# Mutating a minibinder against a colicin D domain protein

The target was a colicin D C-terminal domain-containing protein from Cyanobacteriota.

Target sequence: MILISERQLQKKFKHAADFGISGDYNLQTATAFAANIKAHVQQVRVQVISGTYRTQPVTHHFDPKTNLDVIVDKTDNYISGWRLNSFQVQAVITTGKLGGG

Starting binder: QRLANLSEAERREAAANAAYERRLLPKFPEMVKEVYADMERKGLSGLPPPSEDEMLSFIRDFLVANPNASSELVMKVFKAAFIGDGDD

Predicted structure:
């Protein structure tokens, strides 16, 4: 089970459209965004990939159908996530490495 | 060692190493410099940087999986792995 803090959810709301949430940040959209992040990681087709994000160890929850990645730290705290471009997808699926160096 | 007895995986690794030496080796020092410069620009220099060995292992692993990748493609994927253009 992943943990999503309100602070992190608000900080990363710029990615909410990728997860099907439109509009401004408020209680309703934040609740829907958190629910969609949690639903994403529960999908059977999601690949769980150990790797890095900005050089820090993370787990990627990568959906090969949508190219959506949900990134959590080693204690299952939600970090970020968005629809990866083709180069990011190749980096993640080949080596688990993404962004920041 | 006799190449006729190599496994498929061993042949892919040999081809990846040859491709790296031919196509990427001359470019590698600048790729490394770009990663470290990007970390400094983003204020991340307090974090441990990726080692050159880690960056080389990335290139080799990618070429094993993608033996016909151009050097341009390898460099773009390398950038995605280590630099990241996400405003996160």
């Amino acid at each position: 089970m992943i943990l999503i803090s309100e602070r992190q959810l608000q900080k990363k709301f710029k990615h909410a459209a990728d997860f099907g949430i439109s509009g401004d940040y408020n209680l309703q959209t934040a609740t829907a965004f958190a629910a969609n992040i949690k639903a994403h990681v529960q999908q059977v087709r999601v690949q769980v990939i150990s790797g890095t994000y900005r050089t820090q160890p993370v787990t990627h929850h990568f959906d090969p159908k949508t190219n959506l990645d949900v990134i959590v730290d080693k204690t299952d705290n939600y970090i970020s996530g968005w629809r990866l471009n083709s180069f990011q997808v190749q980096a993640v699926i080949t080596t688990g490495k993404l962004g920041g160096g | 060692q006799r190449l006729a007895n190599l496994s498929e995986a061993e042949r892919r690794e040999a081809a990846a190493n040859a491709a790296y030496e031919r196509r990427l080796l001359p470019k590698f020092p600048e790729m490394v410099k770009e990663v470290y410069a990007d970390m400094e620009r983003k204020g991340l220099s307090g974090l441990p940087p990726p080692s050159e060995d880690e960056m080389l292992s990335f290139i080799r692993d990618f070429l094993v999986a993608n033996p016909n990748a151009s050097s341009e493609l390898v460099m773009k994927v390398f950038k995605a792995a280590f630099i990241g253009d996400g405003d996160d």

Every structure and binding outcome here was computed rather than measured.

## 1. Methionine in place of Ile83

Ile83, in the binder's third helix, only grazed the target's last residues, Gly99, Gly100 and Gly101. With methionine there, predicted binding was stronger, and this mutant became the parent, the design on which further mutations were made.

Met83 itself made little contact, but binder Ala81 and Phe82 gained backbone hydrogen bonds with target Gly100. A better backbone fit may have outweighed the losses, which included binder Asp88's salt bridge to target Lys12.

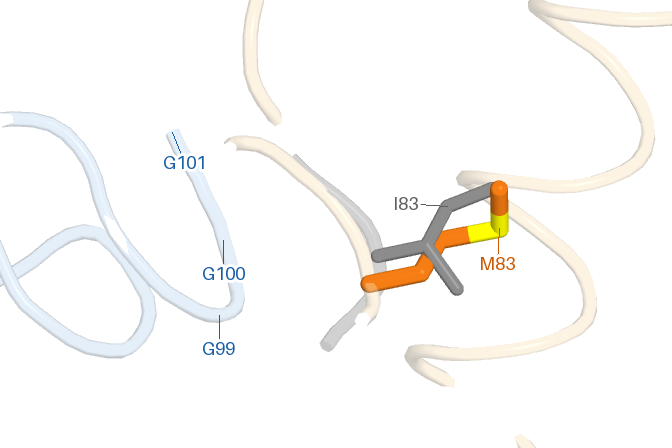
Methionine (orange) in place of binder Ile83 (gray), with target Gly99, Gly100 and Gly101 in blue. Here and below, any dashes link polar atoms that lie close in one sampled model; the discussion ignores those that don't recur across predictions.

## 2. Glutamate in place of Ala19, aspartate in place of Gly84

Binder Ala19, in the first helix, had no lasting contact with the target, while Gly84, in the tail, shared a backbone hydrogen bond with target Gly99. The pair strengthened predicted binding, and both were kept.

Glu19 made no steady contact either, and Asp84 gave up the hydrogen bond. Binder Asp87 now rested against target Tyr53, so the tail may have settled more favorably, but neither mutation could be credited alone.

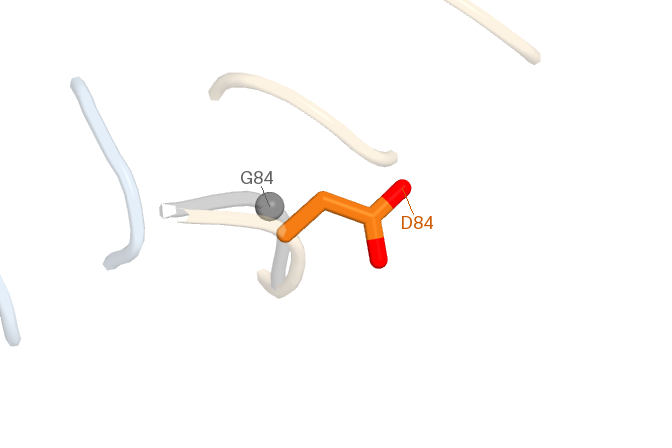
Aspartate in place of binder Gly84, with no target residue near enough to show.

## 3. Tyrosine in place of Met39, phenylalanine in place of Leu73

Met39, in the binder's first helix, brushed target Thr55, and Leu73, in the third, lay against target Phe87. Predicted binding was stronger, making this mutant the parent.

Tyr39 packed against Thr55, Phe73 reached target Gln90 as well as Phe87, and binder Leu47 picked up target Gln56. The aromatic rings probably covered more surface, though their separate contributions were unknown.

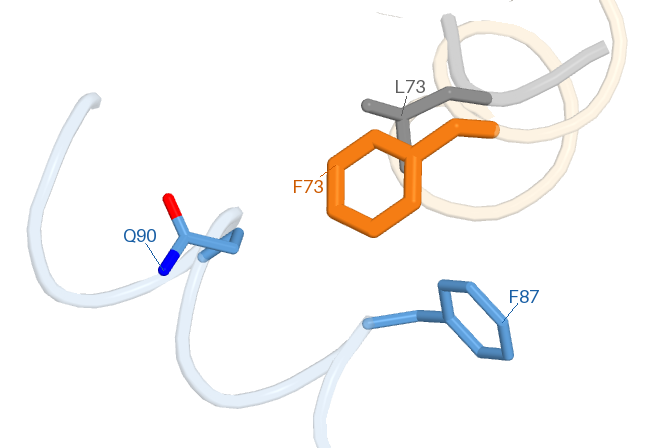
Phenylalanine in place of binder Leu73, beside target Phe87 and Gln90.

## 4. Glutamine in place of Pro48, arginine in place of Lys79

Pro48, in the loop after the binder's first helix, lightly touched target Thr55. Lys79, in the third helix, had no regular partner on the target. Predicted binding was far weaker, and the parent stayed.

Neither new side chain added a contact, and binder Leu44 came away from target Arg54. Proline restricts the backbone, so removing it may have loosened the loop.

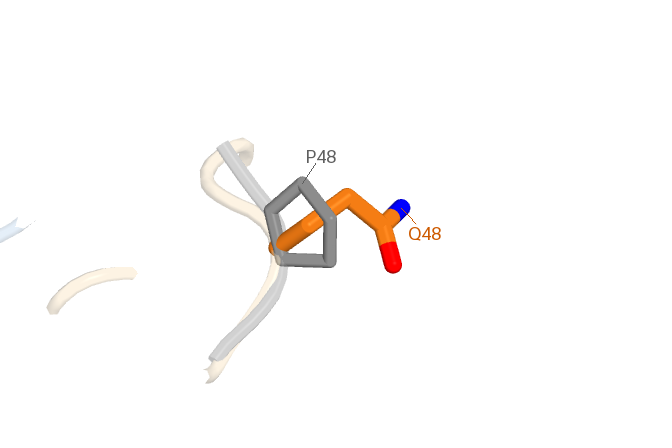
Glutamine in place of binder Pro48, with no target residue in drawing range.

## 5. Asparagine in place of Asp87

In the binder's tail, Asp87 packed against target Lys12 and Tyr53 and formed a salt bridge with that lysine. It also hydrogen-bonded to target His15, Tyr53 and Ser80 and, through its backbone, to Lys14. Asparagine weakened predicted binding and was dropped.

Asn87 lost that whole network and lay against target Trp82 instead. Since the two side chains are similar in shape, the negative charge probably held the tail at this lysine-bearing patch.

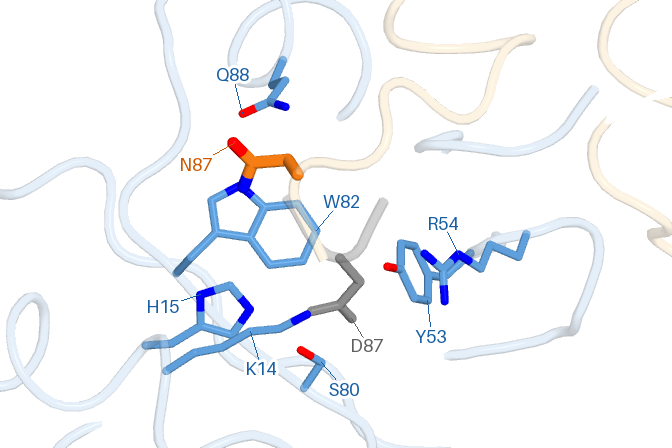
Asparagine in place of binder Asp87, among target residues including Lys14, His15, Tyr53 and Trp82.

## 6. Lysine in place of Arg41, glutamine in place of Pro48

Arg41, in the binder's first helix, made no consistent target contact, and Pro48 skimmed target Thr55. This mutant had much weaker predicted binding than the parent.

Gln48 gained a backbone hydrogen bond to Thr55 and binder Tyr39 reached target Gly100, but binder Lys42, Leu44 and Asp87 each lost a contact. The missing proline was again a suspect.

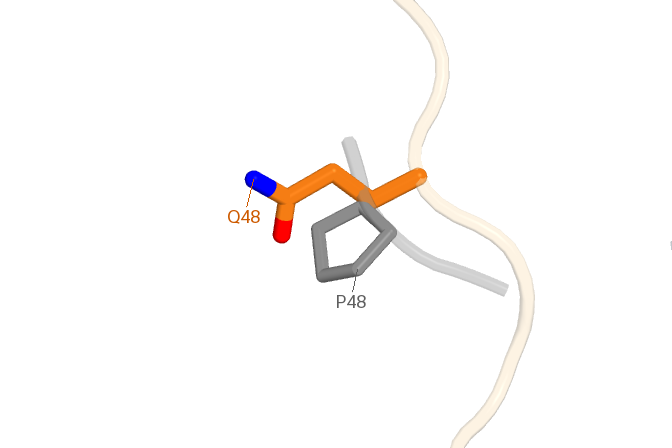
Glutamine in place of binder Pro48, shown without target residues.

## 7. Phenylalanine in place of Leu24, asparagine in place of Asp87

Binder Leu24, in the first helix, had no steady hold on the target, whereas Asp87 engaged the polar patch around target Lys12. Predicted binding came out weaker, so neither change was kept.

Phe24 found no partner, and Asn87 again moved to target Trp82. The resemblance to asparagine alone suggested that the lost charge was responsible.

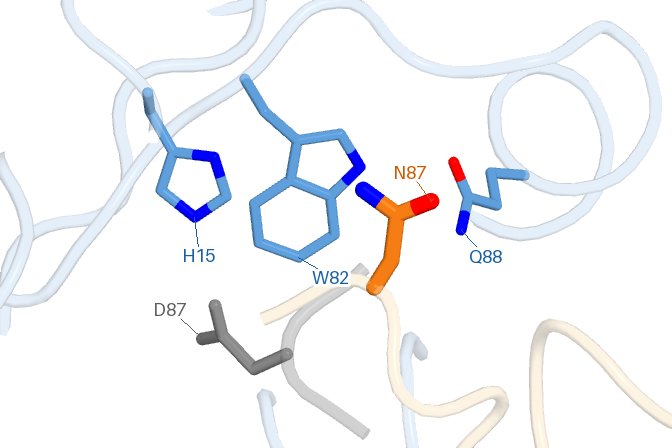
Asparagine in place of binder Asp87 near target His15, Trp82 and Gln88, with the parent overlaid on the mutant's pose.

## 8. Glutamine in place of Pro48

Here the only residue changed was binder Pro48, with its glancing contact to target Thr55. Predicted binding was far weaker, and proline stayed.

Gln48 touched Thr55 just as lightly, while binder Lys42 lost its hydrogen bond to the backbone of target Gly99. This mutation alone could account for mutants 4 and 6, plausibly because proline shaped the loop that positioned neighboring contacts.

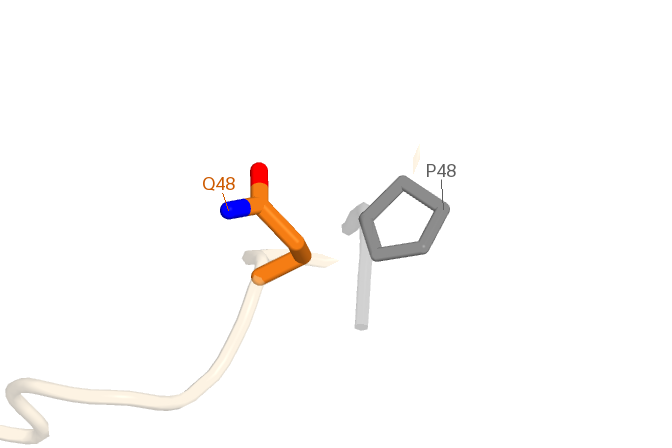
Glutamine in place of binder Pro48, with no target residue close enough to draw.

## 9. Glutamate in place of Leu3, asparagine in place of Asp87

Leu3, near the binder's N-terminus, had no lasting target contact, while Asp87 held its network around target Lys12 and Tyr53. Together the mutations made predicted binding much weaker.

The mutant could not be placed reliably on the target. Asparagine alone had cost less, so Glu3 probably added to the damage, for reasons the contacts did not reveal.

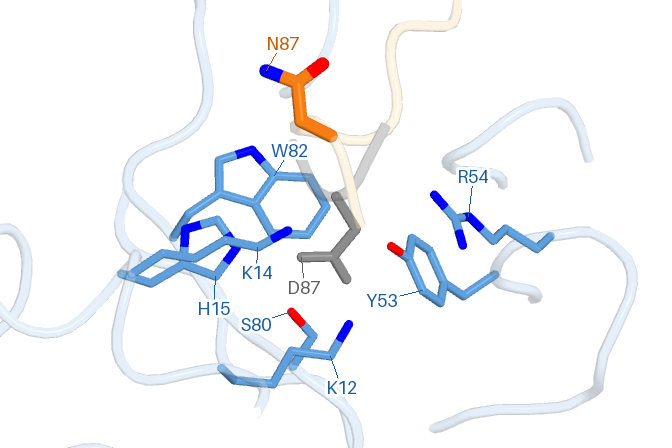
Asparagine in place of binder Asp87, with target residues including Lys12, Lys14, His15 and Tyr53.

## 10. Glycine in place of Asn68

Asn68 sat in the loop between the binder's second and third helices, without a steady target contact. Glycine left predicted binding far weaker and was discarded.

No trustworthy binding arrangement emerged, so contacts offered no explanation. Glycine's flexibility may have unsettled the turn between two helices that both faced the target.

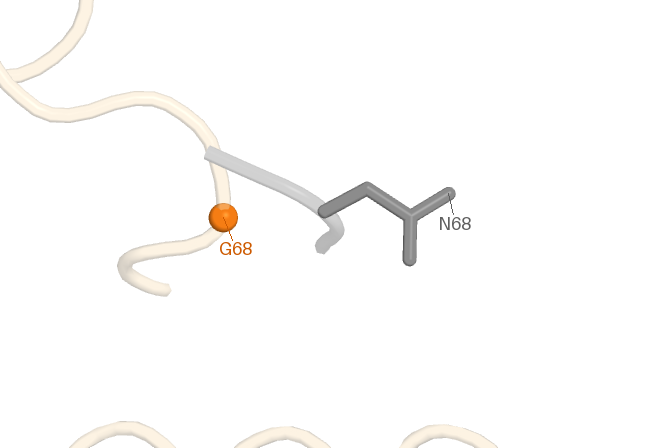
Glycine in place of binder Asn68, overlaid on the parent's pose with no target residue nearby.

## 11. Phenylalanine in place of Ala80, histidine in place of Phe82

In the binder's third helix, Ala80 nestled against target Phe87 and Gln88 and shared a backbone hydrogen bond with Gly99. Binder Phe82 lay on target Lys97 and Gly101. Predicted binding was much weaker than the parent's.

Phe80 retained only the Phe87 contact, and His82 shifted to target Gly100. A bulky ring at position 80 may have kept the helix from seating closely, though histidine could share the blame.

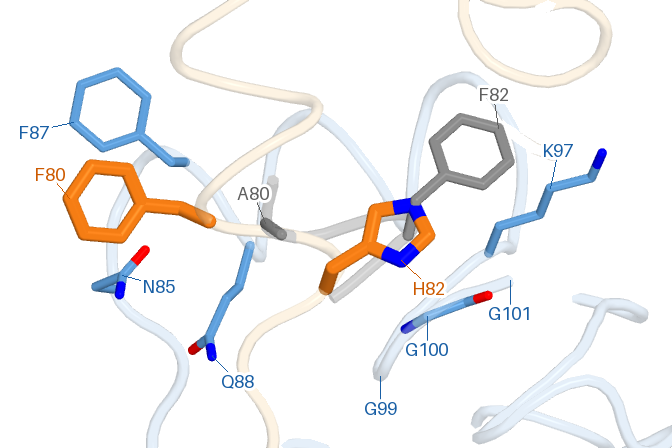
Phenylalanine and histidine in place of binder Ala80 and Phe82, near target residues including Phe87, Gln88, Lys97 and Gly100.

## 12. Valine in place of Asp87

This mutation put a branched hydrocarbon where binder Asp87 had bonded to target Lys12, Lys14, His15, Tyr53 and Ser80. The result was weaker predicted binding, and aspartate remained.

Like asparagine, valine ended up against target Trp82. Polar and nonpolar replacements had now both abandoned the patch, supporting the idea that charge mattered.

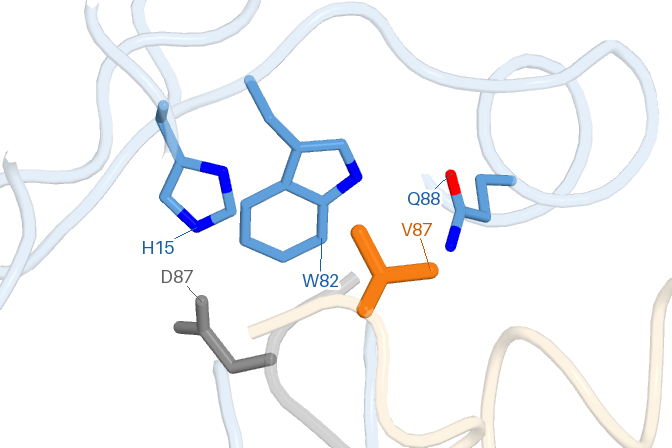
Valine in place of binder Asp87 near target His15, Trp82 and Gln88, with the parent overlaid on the mutant's pose.

## 13. Phenylalanine in place of Lys76, arginine in place of Phe82

From the binder's third helix, Lys76 leaned on target Phe87, and Phe82 on target Lys97 and Gly101. Predicted binding became far weaker, and the pair was set aside.

The modelled complex was too uncertain to interpret. Arginine might have been repelled by Lys97, but its effect could not be separated from that of Phe76.

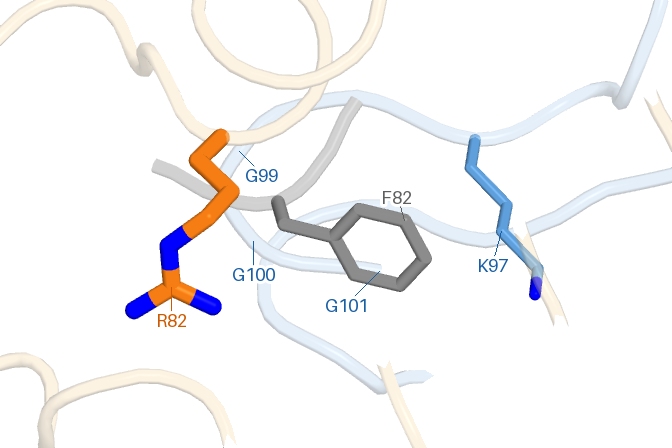
Arginine in place of binder Phe82, with target Lys97, Gly99, Gly100 and Gly101.

## 14. Arginine in place of Lys42

Lys42, in the binder's first helix, hydrogen-bonded to the backbone of target Gly99 and sat near the likewise positive target Arg54. With arginine, predicted binding was weaker, so lysine stayed.

Arg42 kept both relationships, leaving no clear cause among the contacts. Its larger charged group may have fitted less comfortably beside Arg54.

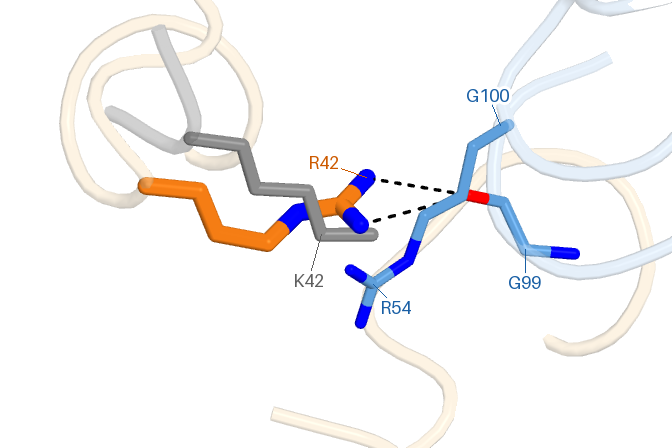
Arginine in place of binder Lys42, beside target Arg54, Gly99 and Gly100.

## 15. Glutamine in place of Ala81, glutamate in place of Asp85

Ala81, in the binder's third helix, touched target Lys97 and made backbone hydrogen bonds with Gly99, Gly100 and Gly101. Asp85, in the binder's tail, lay against target Tyr53, Trp82 and Gly99 and formed a salt bridge with Arg54. The two mutations weakened predicted binding.

Gln81 found contacts with target Lys97, Leu98 and Gly100, but kept backbone pairing only with Gly100. Glu85 held no steady contact despite its unchanged charge. Either longer side chain may have disturbed a close fit.

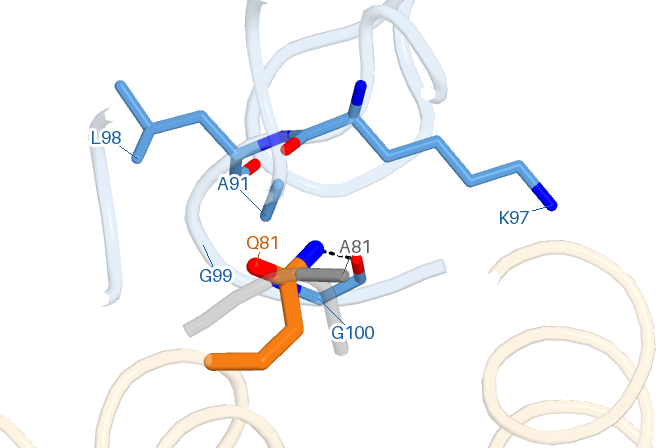
Glutamine in place of binder Ala81, with target Ala91, Lys97, Leu98, Gly99 and Gly100.

## 16. Glutamate in place of Ala81, tyrosine in place of Asp85

In the unchanged parent, Ala81 paired with the target's terminal glycines and Asp85 with target Arg54. These replacements gave far weaker predicted binding.

The binder had no dependable placement. Crowding at position 81 or the lost charge at 85 could have contributed.

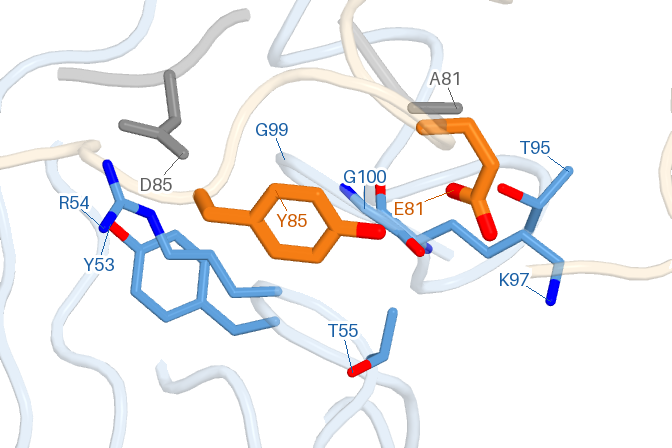
Glutamate and tyrosine in place of binder Ala81 and Asp85, overlaid on the parent's pose near target residues including Tyr53, Arg54, Lys97 and Gly99.

## 17. Glutamine in place of Pro48, glutamate in place of Phe73

Binder Pro48 grazed target Thr55, and Phe73 covered target Phe87 and Gln90. Predicted binding was weaker, and the parent was retained.

Gln48 and Glu73 only brushed those same partners. Yet the decline was smaller than with glutamine alone, which the contacts did not explain, so this mutant did not show that Glu73 itself was harmful.

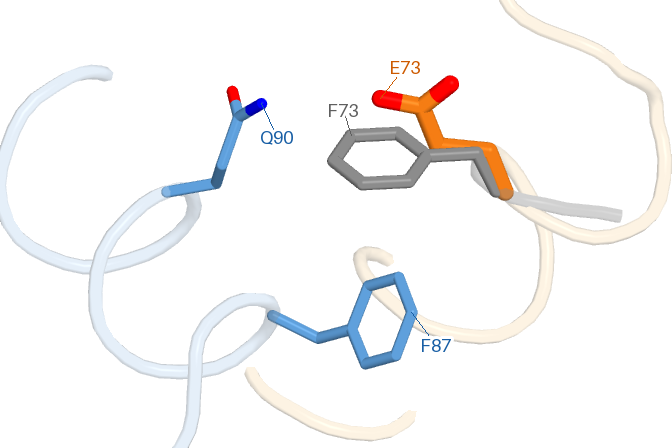
Glutamate in place of binder Phe73, beside target Phe87 and Gln90.

## 18. Histidine in place of Tyr39, serine in place of Leu44

Binder Tyr39 rested on target Thr55, and Leu44, in the following loop, on target Arg54. The mutant's predicted binding was weaker, and it was not kept.

His39 scarcely reached Thr55, and Ser44 had no steady contact. Smaller, more polar side chains probably covered this target loop less well, though neither was tested alone.

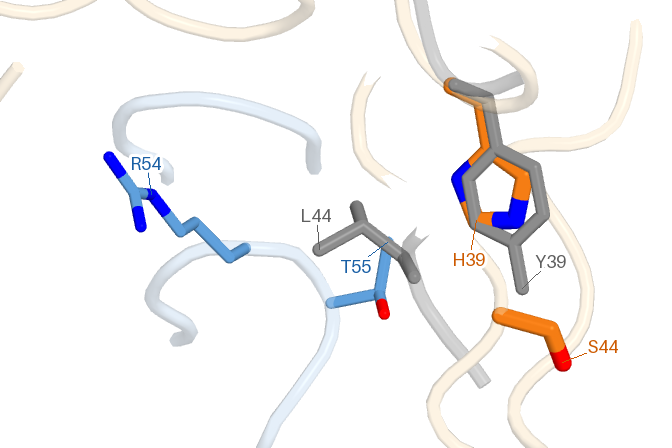
Histidine and serine in place of binder Tyr39 and Leu44, with target Arg54 and Thr55.

## The final design

Mutant 3 was the best overall, with far stronger predicted binding than the start and a confidently modelled interface. It carried Glu19, Tyr39, Phe73, Met83 and Asp84.

Final binder: QRLANLSEAERREAAANAEYERRLLPKFPEMVKEVYADYERKGLSGLPPPSEDEMLSFIRDFLVANPNASSEFVMKVFKAAFMDDGDD

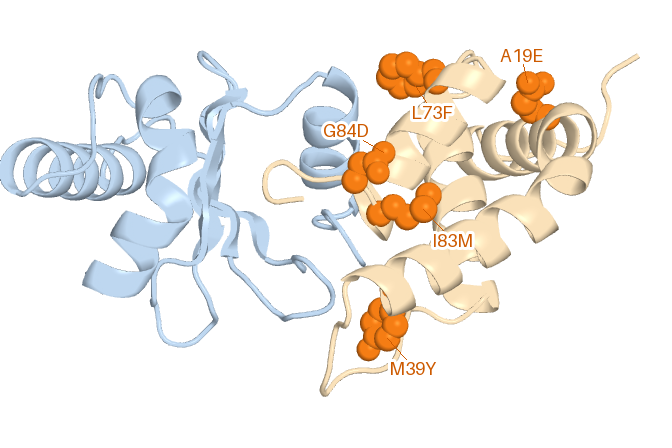
The final complex, with the target pale blue, the binder pale orange and side chains that differ from the start as orange spheres.

## What the predictions favored

The predictions favored largely hydrophobic cover for the target helix running from Phe87 to Thr95, supplied by binder Phe58, Phe62, Phe73, Lys76 and Val77. Small alanines at binder positions 80 and 81 appeared to let the backbone pair with the target's terminal glycines, with Phe82 against target Lys97 and methionine preferred to isoleucine at 83. Mutants that enlarged either alanine or replaced Phe82 all fared worse, although each carried a second mutation.

Along the target loop from Arg54 to Gln56, the favored design used substantial packing side chains, binder Tyr39, Leu44 and Leu47, with lysine preferred to arginine at 42. Its tail offered short acidic side chains, Asp85 for target Arg54 and, on firmer evidence, Asp87 for the patch around target Lys12.

The clearest changes to avoid were neutralizing binder Asp87, putting glutamine in place of Pro48 and putting glycine in place of Asn68. Those last two positions made little or no contact with the target, yet each mutation greatly weakened predicted binding, probably because the loops held the contacting residues in position.